Tuning a nanobody against an SCP2 domain-containing protein

The target is an SCP2 domain-containing protein from Desulfuromonadia.

Target sequence: MVEKIFATLEQHYQPGCVNEPVTFYFSIGAVKRTVFLQKDACRVELGRTVAEADCVCKMEENFFLKIWNDGYRPGLKDFLSGAIKSNDPQRLKLFLAAFGKGE

Starting nanobody, numbered sequentially along the chain: QVQLQESGGGLVQAGGSLRLSCAASGTSYKINIFGWYRQAPGKERELVAGIDSGGSTAYADSVKSRFTISRDNAKNTVYLQMNSLKPEDTAVYYCAALLKFYSPDLYWGQGTQVTVSS

Modelled complex:
């Protein structure tokens, strides 16, 4: 399920959500992906292809699917419990909006 | 190096109050989220309270209405006001922080002992 989401991610990108390039690293259970967002384009690479992504998001597959499929948005308790780990939770919000999952 | 230094722990009678402080130093990065956790002997560390940079808070049910978390962003400091203390609140209290743009992992303090006697 998560692999299929990232495999088709480029097709669903909404251009113009970022003014400058932004790099994400997602570690979702066994699924590892590096995503590059640019003003007009999105690119997805397998694994961790950059040393220091701008935003790192780590979580289990079922937690990501709650976000992606069910509209769940991580709250303060989720970060404090470790259900999701990220150095920039606001950039995760940007990511979701860039693929039509915004609020 | 980022360092979190807790203070304000000690021995207090049941029904009393304590105020914990935790200052973050060694970084120019803003702290996105502060958390207070506690660990009693033989138990797992548990979340007590958390606060984000915008002032939104979360509390464990066991401390809600008795404990208040607050922060001073200019000082990179978080506080925990603990009122109506019970013997069950006895634990080592840890400060933790999530640094904006730095790491997905929480940074942890060394802990401060709070002991509530009956």
């Amino acid at each position: 399920m998560v692999e299929k989401i990232f495999a088709t991610l480029e097709q669903h990108y909404q251009p113009g959500c970022v003014n400058e390039p932004v790099t994400f690293y997602f570690s979702i259970g066994a699924v590892k992906r590096t995503v590059f967002l640019q003003k007009d384009a999105c690119r997805v690479e397998l694994g961790r292809t950059v040393a220091e992504a701008d935003c790192v998001c780590k979580m289990e597959e079922n937690f990501f699917l709650k976000i992606w499929n069910d509209g769940y948005r991580p709250g303060l308790k989720d970060f404090l419990s470790g259900a999701i780990k990220s150095n920039d939770p606001q950039r995760l919000k940007l990511f979701l909006a860039a693929f039509g999952k915004g609020e | 190096q980022v360092q979190l230094q807790e203070s304000g722990g000690g021995l207090v009678q049941a029904g009393g109050s304590l105020r914990l402080s935790c200052a973050a130093s060694g970084t120019s990065y803003k702290i996105n989220i502060f958390g207070w956790y506690r660990q009693a002997p033989g138990k797992e560390r548990e979340l007590v309270a958390g606060i984000d940079s915008g002032g939104s808070t979360a509390y464990a049910d066991s401390v809600k209405s008795r404990f208040t978390i607050s922060r001073d962003n200019a000082k990179n400091t978080v506080y925990l006001q603990m009122n109506s203390l019970k013997p069950e609140d006895t634990a080592v209290y840890y400060c933790a922080a999530l640094l904006k743009f730095y790491s997905p992992d929480l940074y942890w303090g060394q802990g401060t002992q709070v002991t509530v006697s009956s």

All structures and effects on binding here are computed, and none has been tested by experiment.

Q: What do the nanobody replacements G50→N in CDR2 and K100→N in CDR3 do?

A: Predicted affinity falls sharply, so the starting design remains the incumbent, the best so far. G50 lies against target L76 and L80, and K100 grazes target N87. The mutant cannot be placed reliably, so crowding where glycine left room is only an inference.

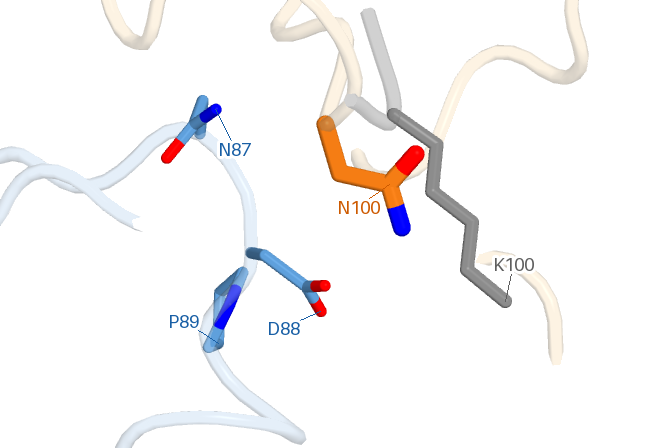
K100→N laid onto the starting pose near target N87, D88 and P89, with the old side chain gray, the new one orange and target residues blue. Dashes in these pictures mark polar contacts in a single prediction; the text goes by what most predictions agree on, which may be fewer bonds.

Q: How about F34→L in CDR1 with F101→L in CDR3?

A: Computed binding goes down. Position 34 loses its faint contact with target L80. L101 still hydrogen-bonds through its backbone to target N87 but lacks the ring's packing against D88. Binder K100 gains a salt bridge to target D88 and P104 reaches target K58, apparently without compensating.

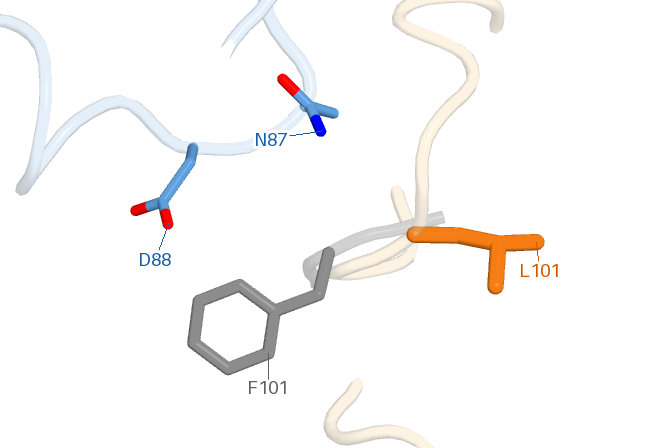
F101→L beside target N87 and D88.

Q: What if S56→N in CDR2 accompanies F101→N?

A: The pair is predicted to strengthen binding, and this mutant becomes the incumbent. Position 56 brushes target L76 as before. N101 keeps the backbone-to-backbone hydrogen bond with target N87 while giving up packing on D88. An amide may suit this polar loop better than a hydrophobic group, but neither replacement can be credited alone.

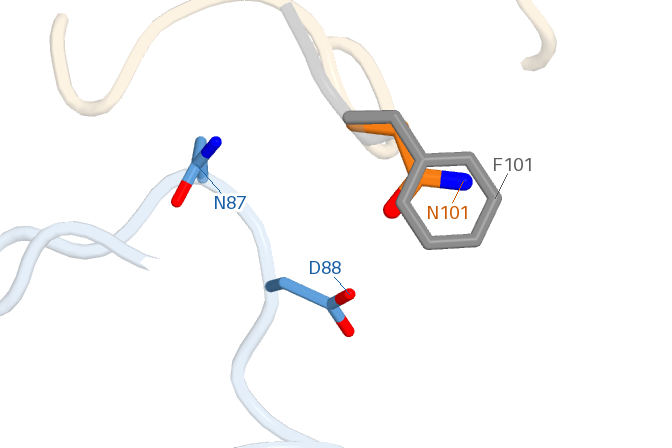
F101→N beside target N87 and D88.

Q: What follows from I33→M in CDR1 and I51→W in CDR2?

A: Predicted affinity holds about level, and the incumbent stays. Like isoleucine, M33 rests against target L76 and F79, but it trades L80 for P89. W51 adds only a glancing contact with target L80 to that with L76. Binder L47 meets target K77 and L106 meets target L80, with no evident net benefit.

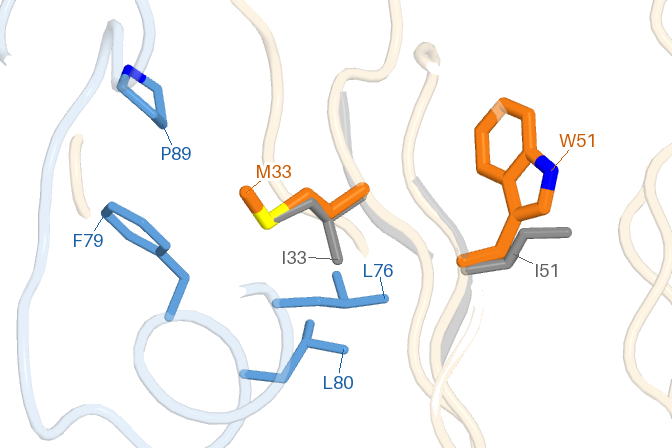
I33→M and I51→W with target L76, F79, L80 and P89.

Q: How does G50→K fare with L98→W in CDR3?

A: Computed binding drops steeply. The original residues only skim the target, G50 at L76 and L80 and L98 at S86, and the mutant has no dependable pose. Both replacements add bulk, and lysine would bring charge toward hydrophobic side chains, so either could be responsible.

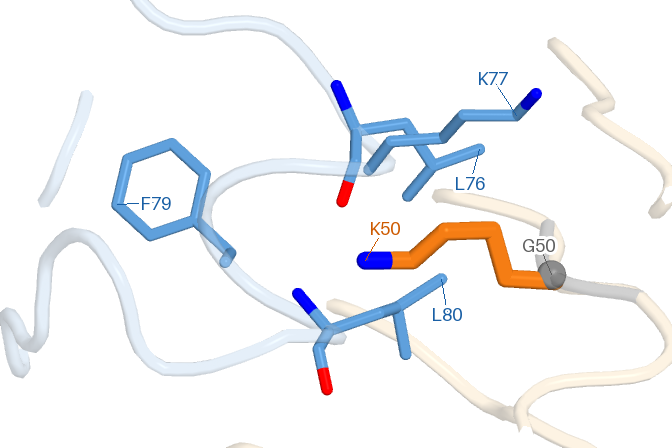
G50→K laid onto the incumbent's pose near target L76, K77, F79 and L80.

Q: What about N32→S in CDR1 with N101→R?

A: Predicted binding is essentially unchanged, and neither is kept. S32 loses a light touch on target P89. R101 retains the backbone bond to target N87 and forms a salt bridge with D88, but it also approaches target R91. Attraction and repulsion may cancel.

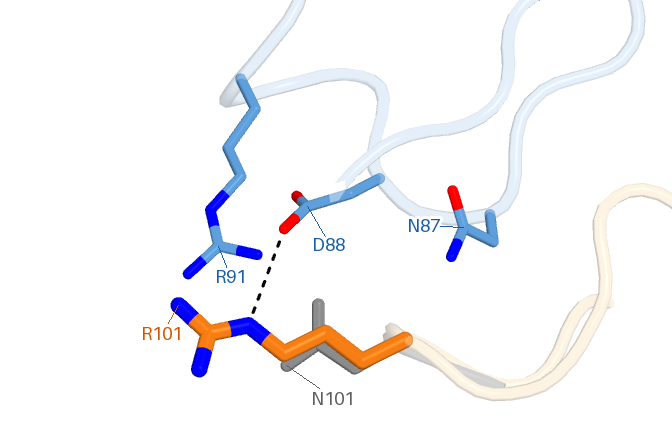
N101→R with target N87, D88 and R91.

Q: And if N101→R comes with N56→S instead?

A: This combination is predicted to weaken binding. S56 grazes target L76 much as asparagine does. R101 now makes only slight contact with target N87, without the backbone bond or a salt bridge. Losing that bond may matter, though the contacts do not explain why arginine settles differently here.

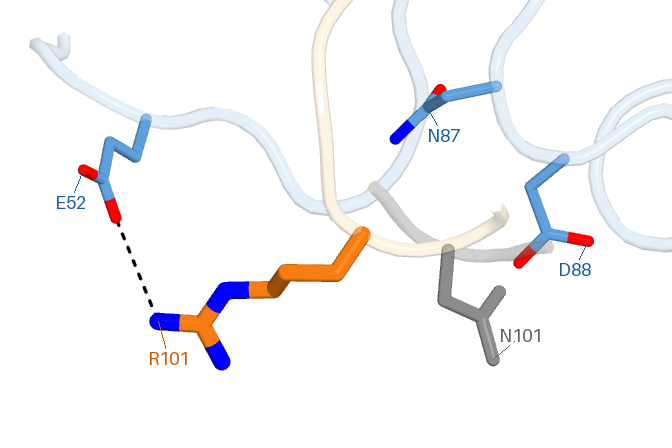
N101→R with target E52, N87 and D88.

Q: What is the effect of A58→Y in CDR2 and S103→N in CDR3?

A: Predicted affinity rises, and both are carried forward. Y58 lies against target L76 and K77 as alanine did, and its ring plausibly covers more of their hydrocarbon portions. N103 stays lightly on target N87 but leaves S86. Binder P104 gains target K58, Y59 loses its backbone bond to target K77, and the N101 backbone still bonds to target N87, though no longer to its backbone. Each replacement's share is unknown.

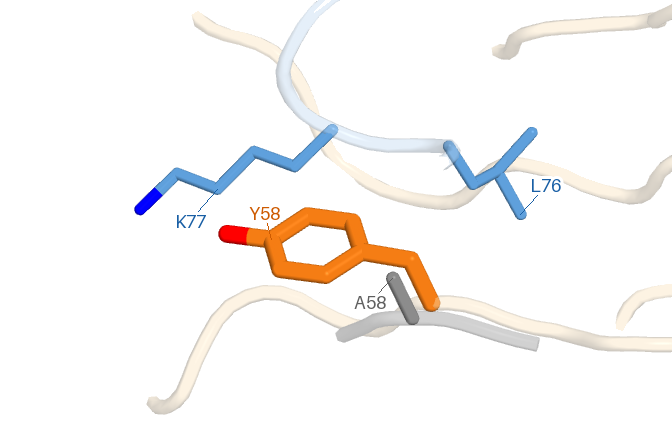
A58→Y beside target L76 and K77.

Q: What happens with N32→L and I33→A, neighbors in CDR1?

A: Computed binding goes up, making this the incumbent. L32 lightly touches target N87 as well as P89. A33 merely brushes target L76 and L80, where isoleucine packed against both and F79, and binder Y58 also loses target L76. These mostly reduced contacts do not explain the gain.

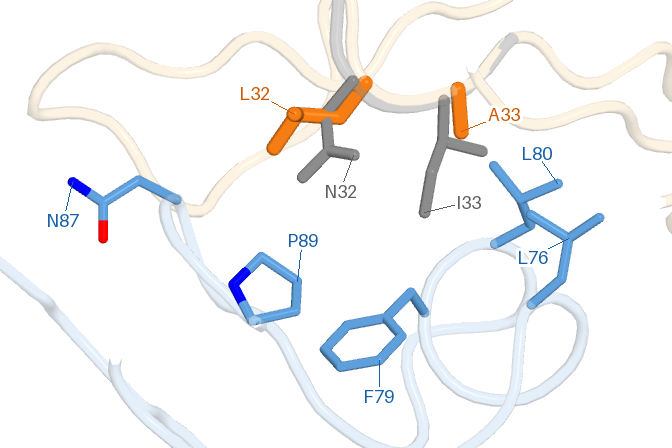
I33→A and N32→L with target L76, F79, L80, N87 and P89.

Q: How do Y58→R and, in CDR3, P104→T compare with the incumbent?

A: They are predicted to impair binding severely. R58 packs against target L76 as well as K77, but puts a positive charge beside that lysine, which binder L47 no longer contacts. T104 retains proline's contacts with target V56, K85 and S86 but loses target K58. Charge repulsion and the loss of proline's rigidity are both plausible causes.

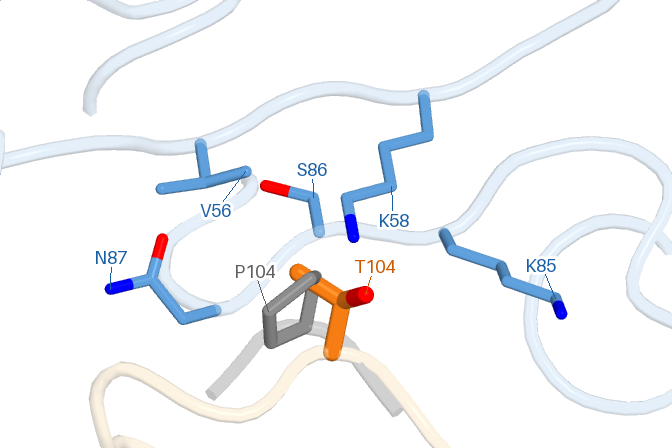
P104→T with target V56, K58, K85, S86 and N87.

Q: What does L32→T with P104→E bring?

A: A large fall in predicted affinity. T32 loses leucine's light contacts with target N87 and P89. E104 keeps all of proline's partners and adds a salt bridge to target K58. A charge pair thus guarantees nothing, and proline's restraint on the loop may be worth more, although T32 could share the blame.

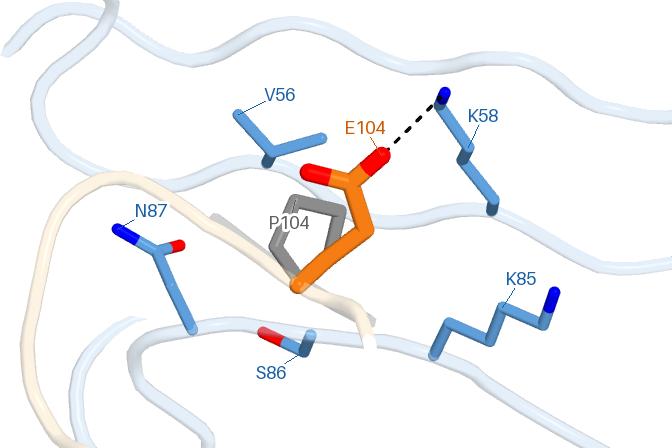
P104→E with target V56, K58, K85, S86 and N87.

Q: What about G35→I in CDR1 with P104→F?

A: Computed binding goes far down, and no trustworthy pose emerges. In the incumbent, G35 just reaches target L80, while P104 nestles against target V56, K58, K85 and S86. Either site may lack room for a larger side chain.

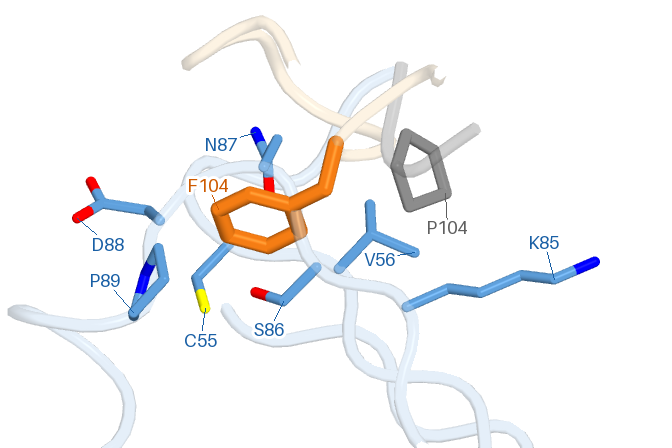
P104→F laid onto the incumbent's pose near target residues including V56, K85, S86 and N87.

Q: What comes of N56→G with Y102→F in CDR3?

A: Predicted affinity hardly moves, so the incumbent stands. G56 still skims target L76, and F102 leans on target E52 as tyrosine does. This suggests that neither the amide at 56 nor the hydroxyl at 102 is essential.

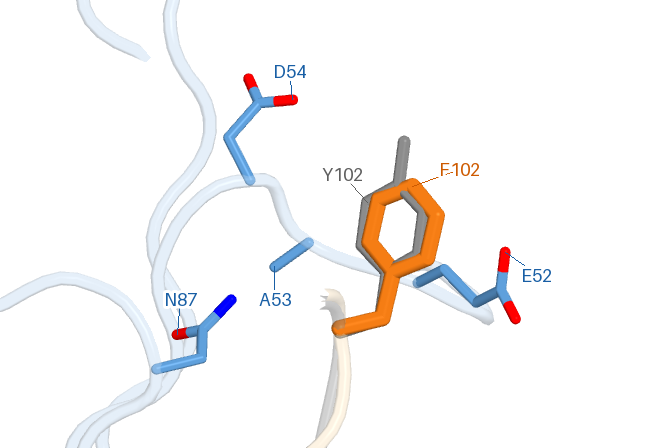
Y102→F near target E52, A53, D54 and N87.

Q: And Y102→F paired with F34→D?

A: Computed binding is again about the same, and neither is adopted. F102 maintains the contact with target E52, and position 34 stays marginally in touch with target L80. Tolerance of so different a side chain suggests that 34 contributes little to the interface.

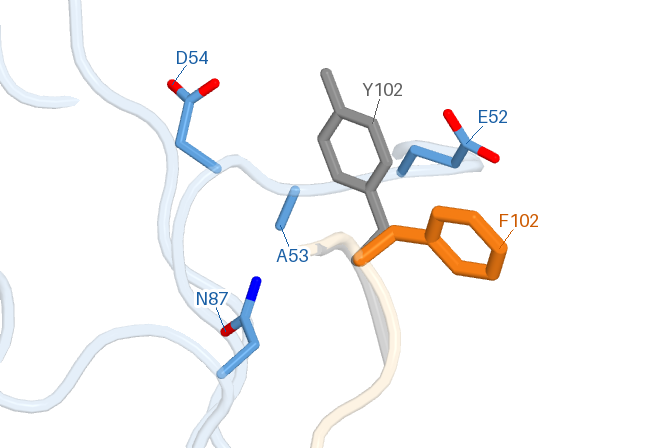
Y102→F with target E52, A53, D54 and N87.

Q: How does the mutant with F34→M and N103→S do?

A: It roughly matches the incumbent in predicted affinity and does not displace it. Both positions keep their faint contacts, 34 with target L80 and 103 with target N87. The salt bridge from binder D105 to target K85 disappears, so it may be dispensable.

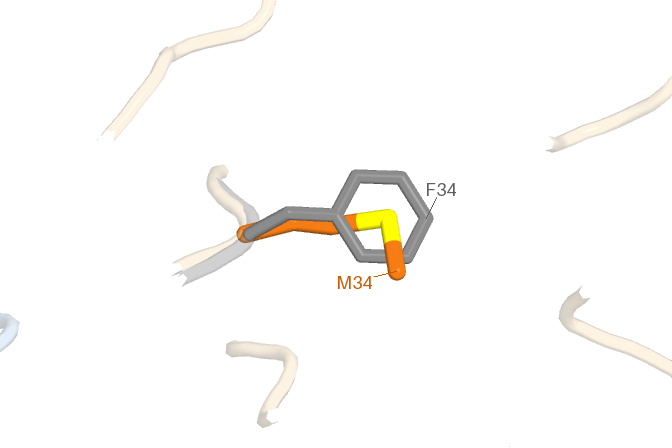
F34→M, with no target residue close enough to draw.

Q: What results from L32→V and P104→I?

A: The pair is predicted to weaken binding greatly. V32 still brushes target P89 but leaves N87. I104 keeps proline's partners and adds target N87, so lost packing there is no explanation. Every mutant lacking P104 suffers heavily, which points to proline's backbone geometry, though each carries another replacement too.

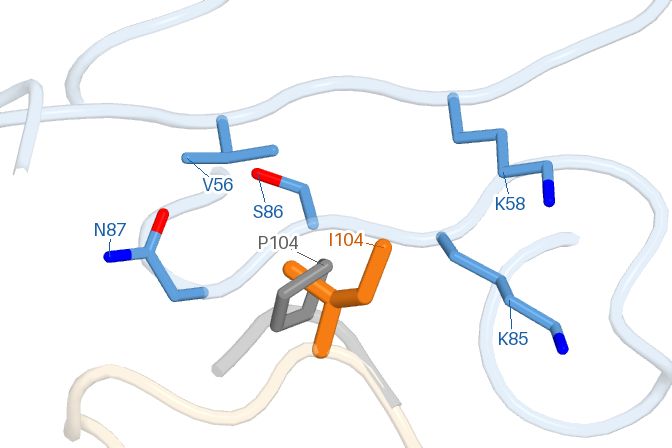
P104→I with target V56, K58, K85, S86 and N87.

Q: What do A33→M and G50→L do together?

A: Predicted affinity plunges, and the mutant's position on the target is uncertain. A33 and G50 both border target L76 and L80. Methionine at 33 is tolerated in an earlier mutant, whereas polar, charged and now hydrophobic replacements of G50 all accompany large losses. Lack of space at 50 is the likelier cause.

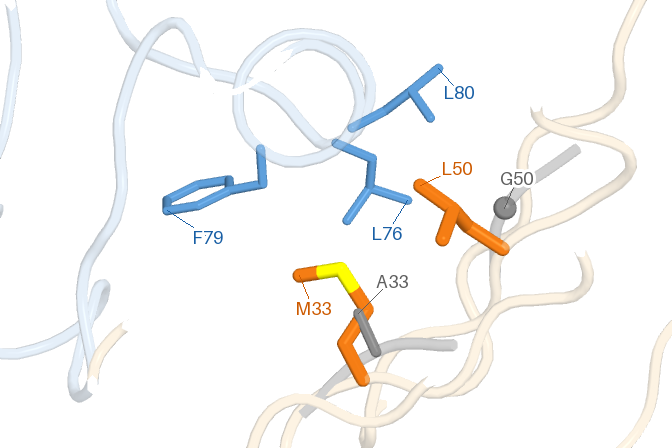
A33→M and G50→L with target L76, F79 and L80.

The best design overall carries N32→L, I33→A, S56→N, A58→Y, F101→N and S103→N. Its predicted binding is far stronger than that of the starting nanobody, and its interface is modeled with confidence.

Final sequence: QVQLQESGGGLVQAGGSLRLSCAASGTSYKILAFGWYRQAPGKERELVAGIDSGGNTYYADSVKSRFTISRDNAKNTVYLQMNSLKPEDTAVYYCAALLKNYNPDLYWGQGTQVTVSS

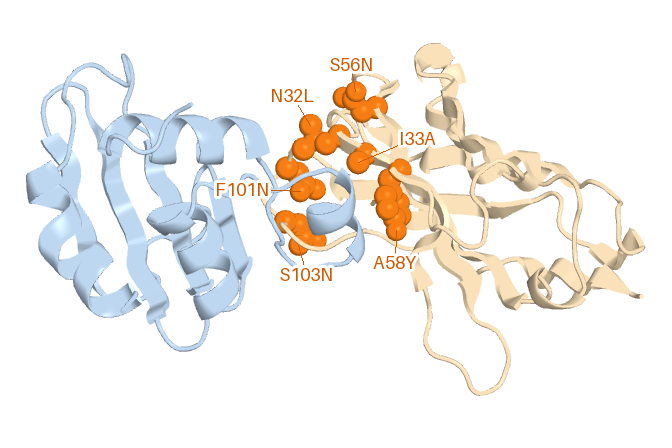
The final complex, with the target pale blue, the binder pale orange and side chains that differ from the start as orange spheres.

The predictions favor a binder that covers the target's helical K77 and L80 with hydrophobic and aromatic side chains. Framework Y37 and L47 join L106 around target L80, with Y37 also hydrogen-bonding to its backbone, while L47 and Y58 lie against target K77. In CDR3, they favor a backbone hydrogen bond from N101 to target N87, an aromatic ring at 102 against target E52, and proline at 104 against target V56, K58, K85 and S86. Binder D105 pairs with target K85 but seems less important.

Leucine at 32 and alanine at 33 are favored as a pair, and positions 34, 56 and 103 allow some variety. With the caution that all replacements come in pairs, the predictions argue against enlarging G50 or replacing P104, and more tentatively against bulk at 35 or positive charge at binder position 58, next to target K77.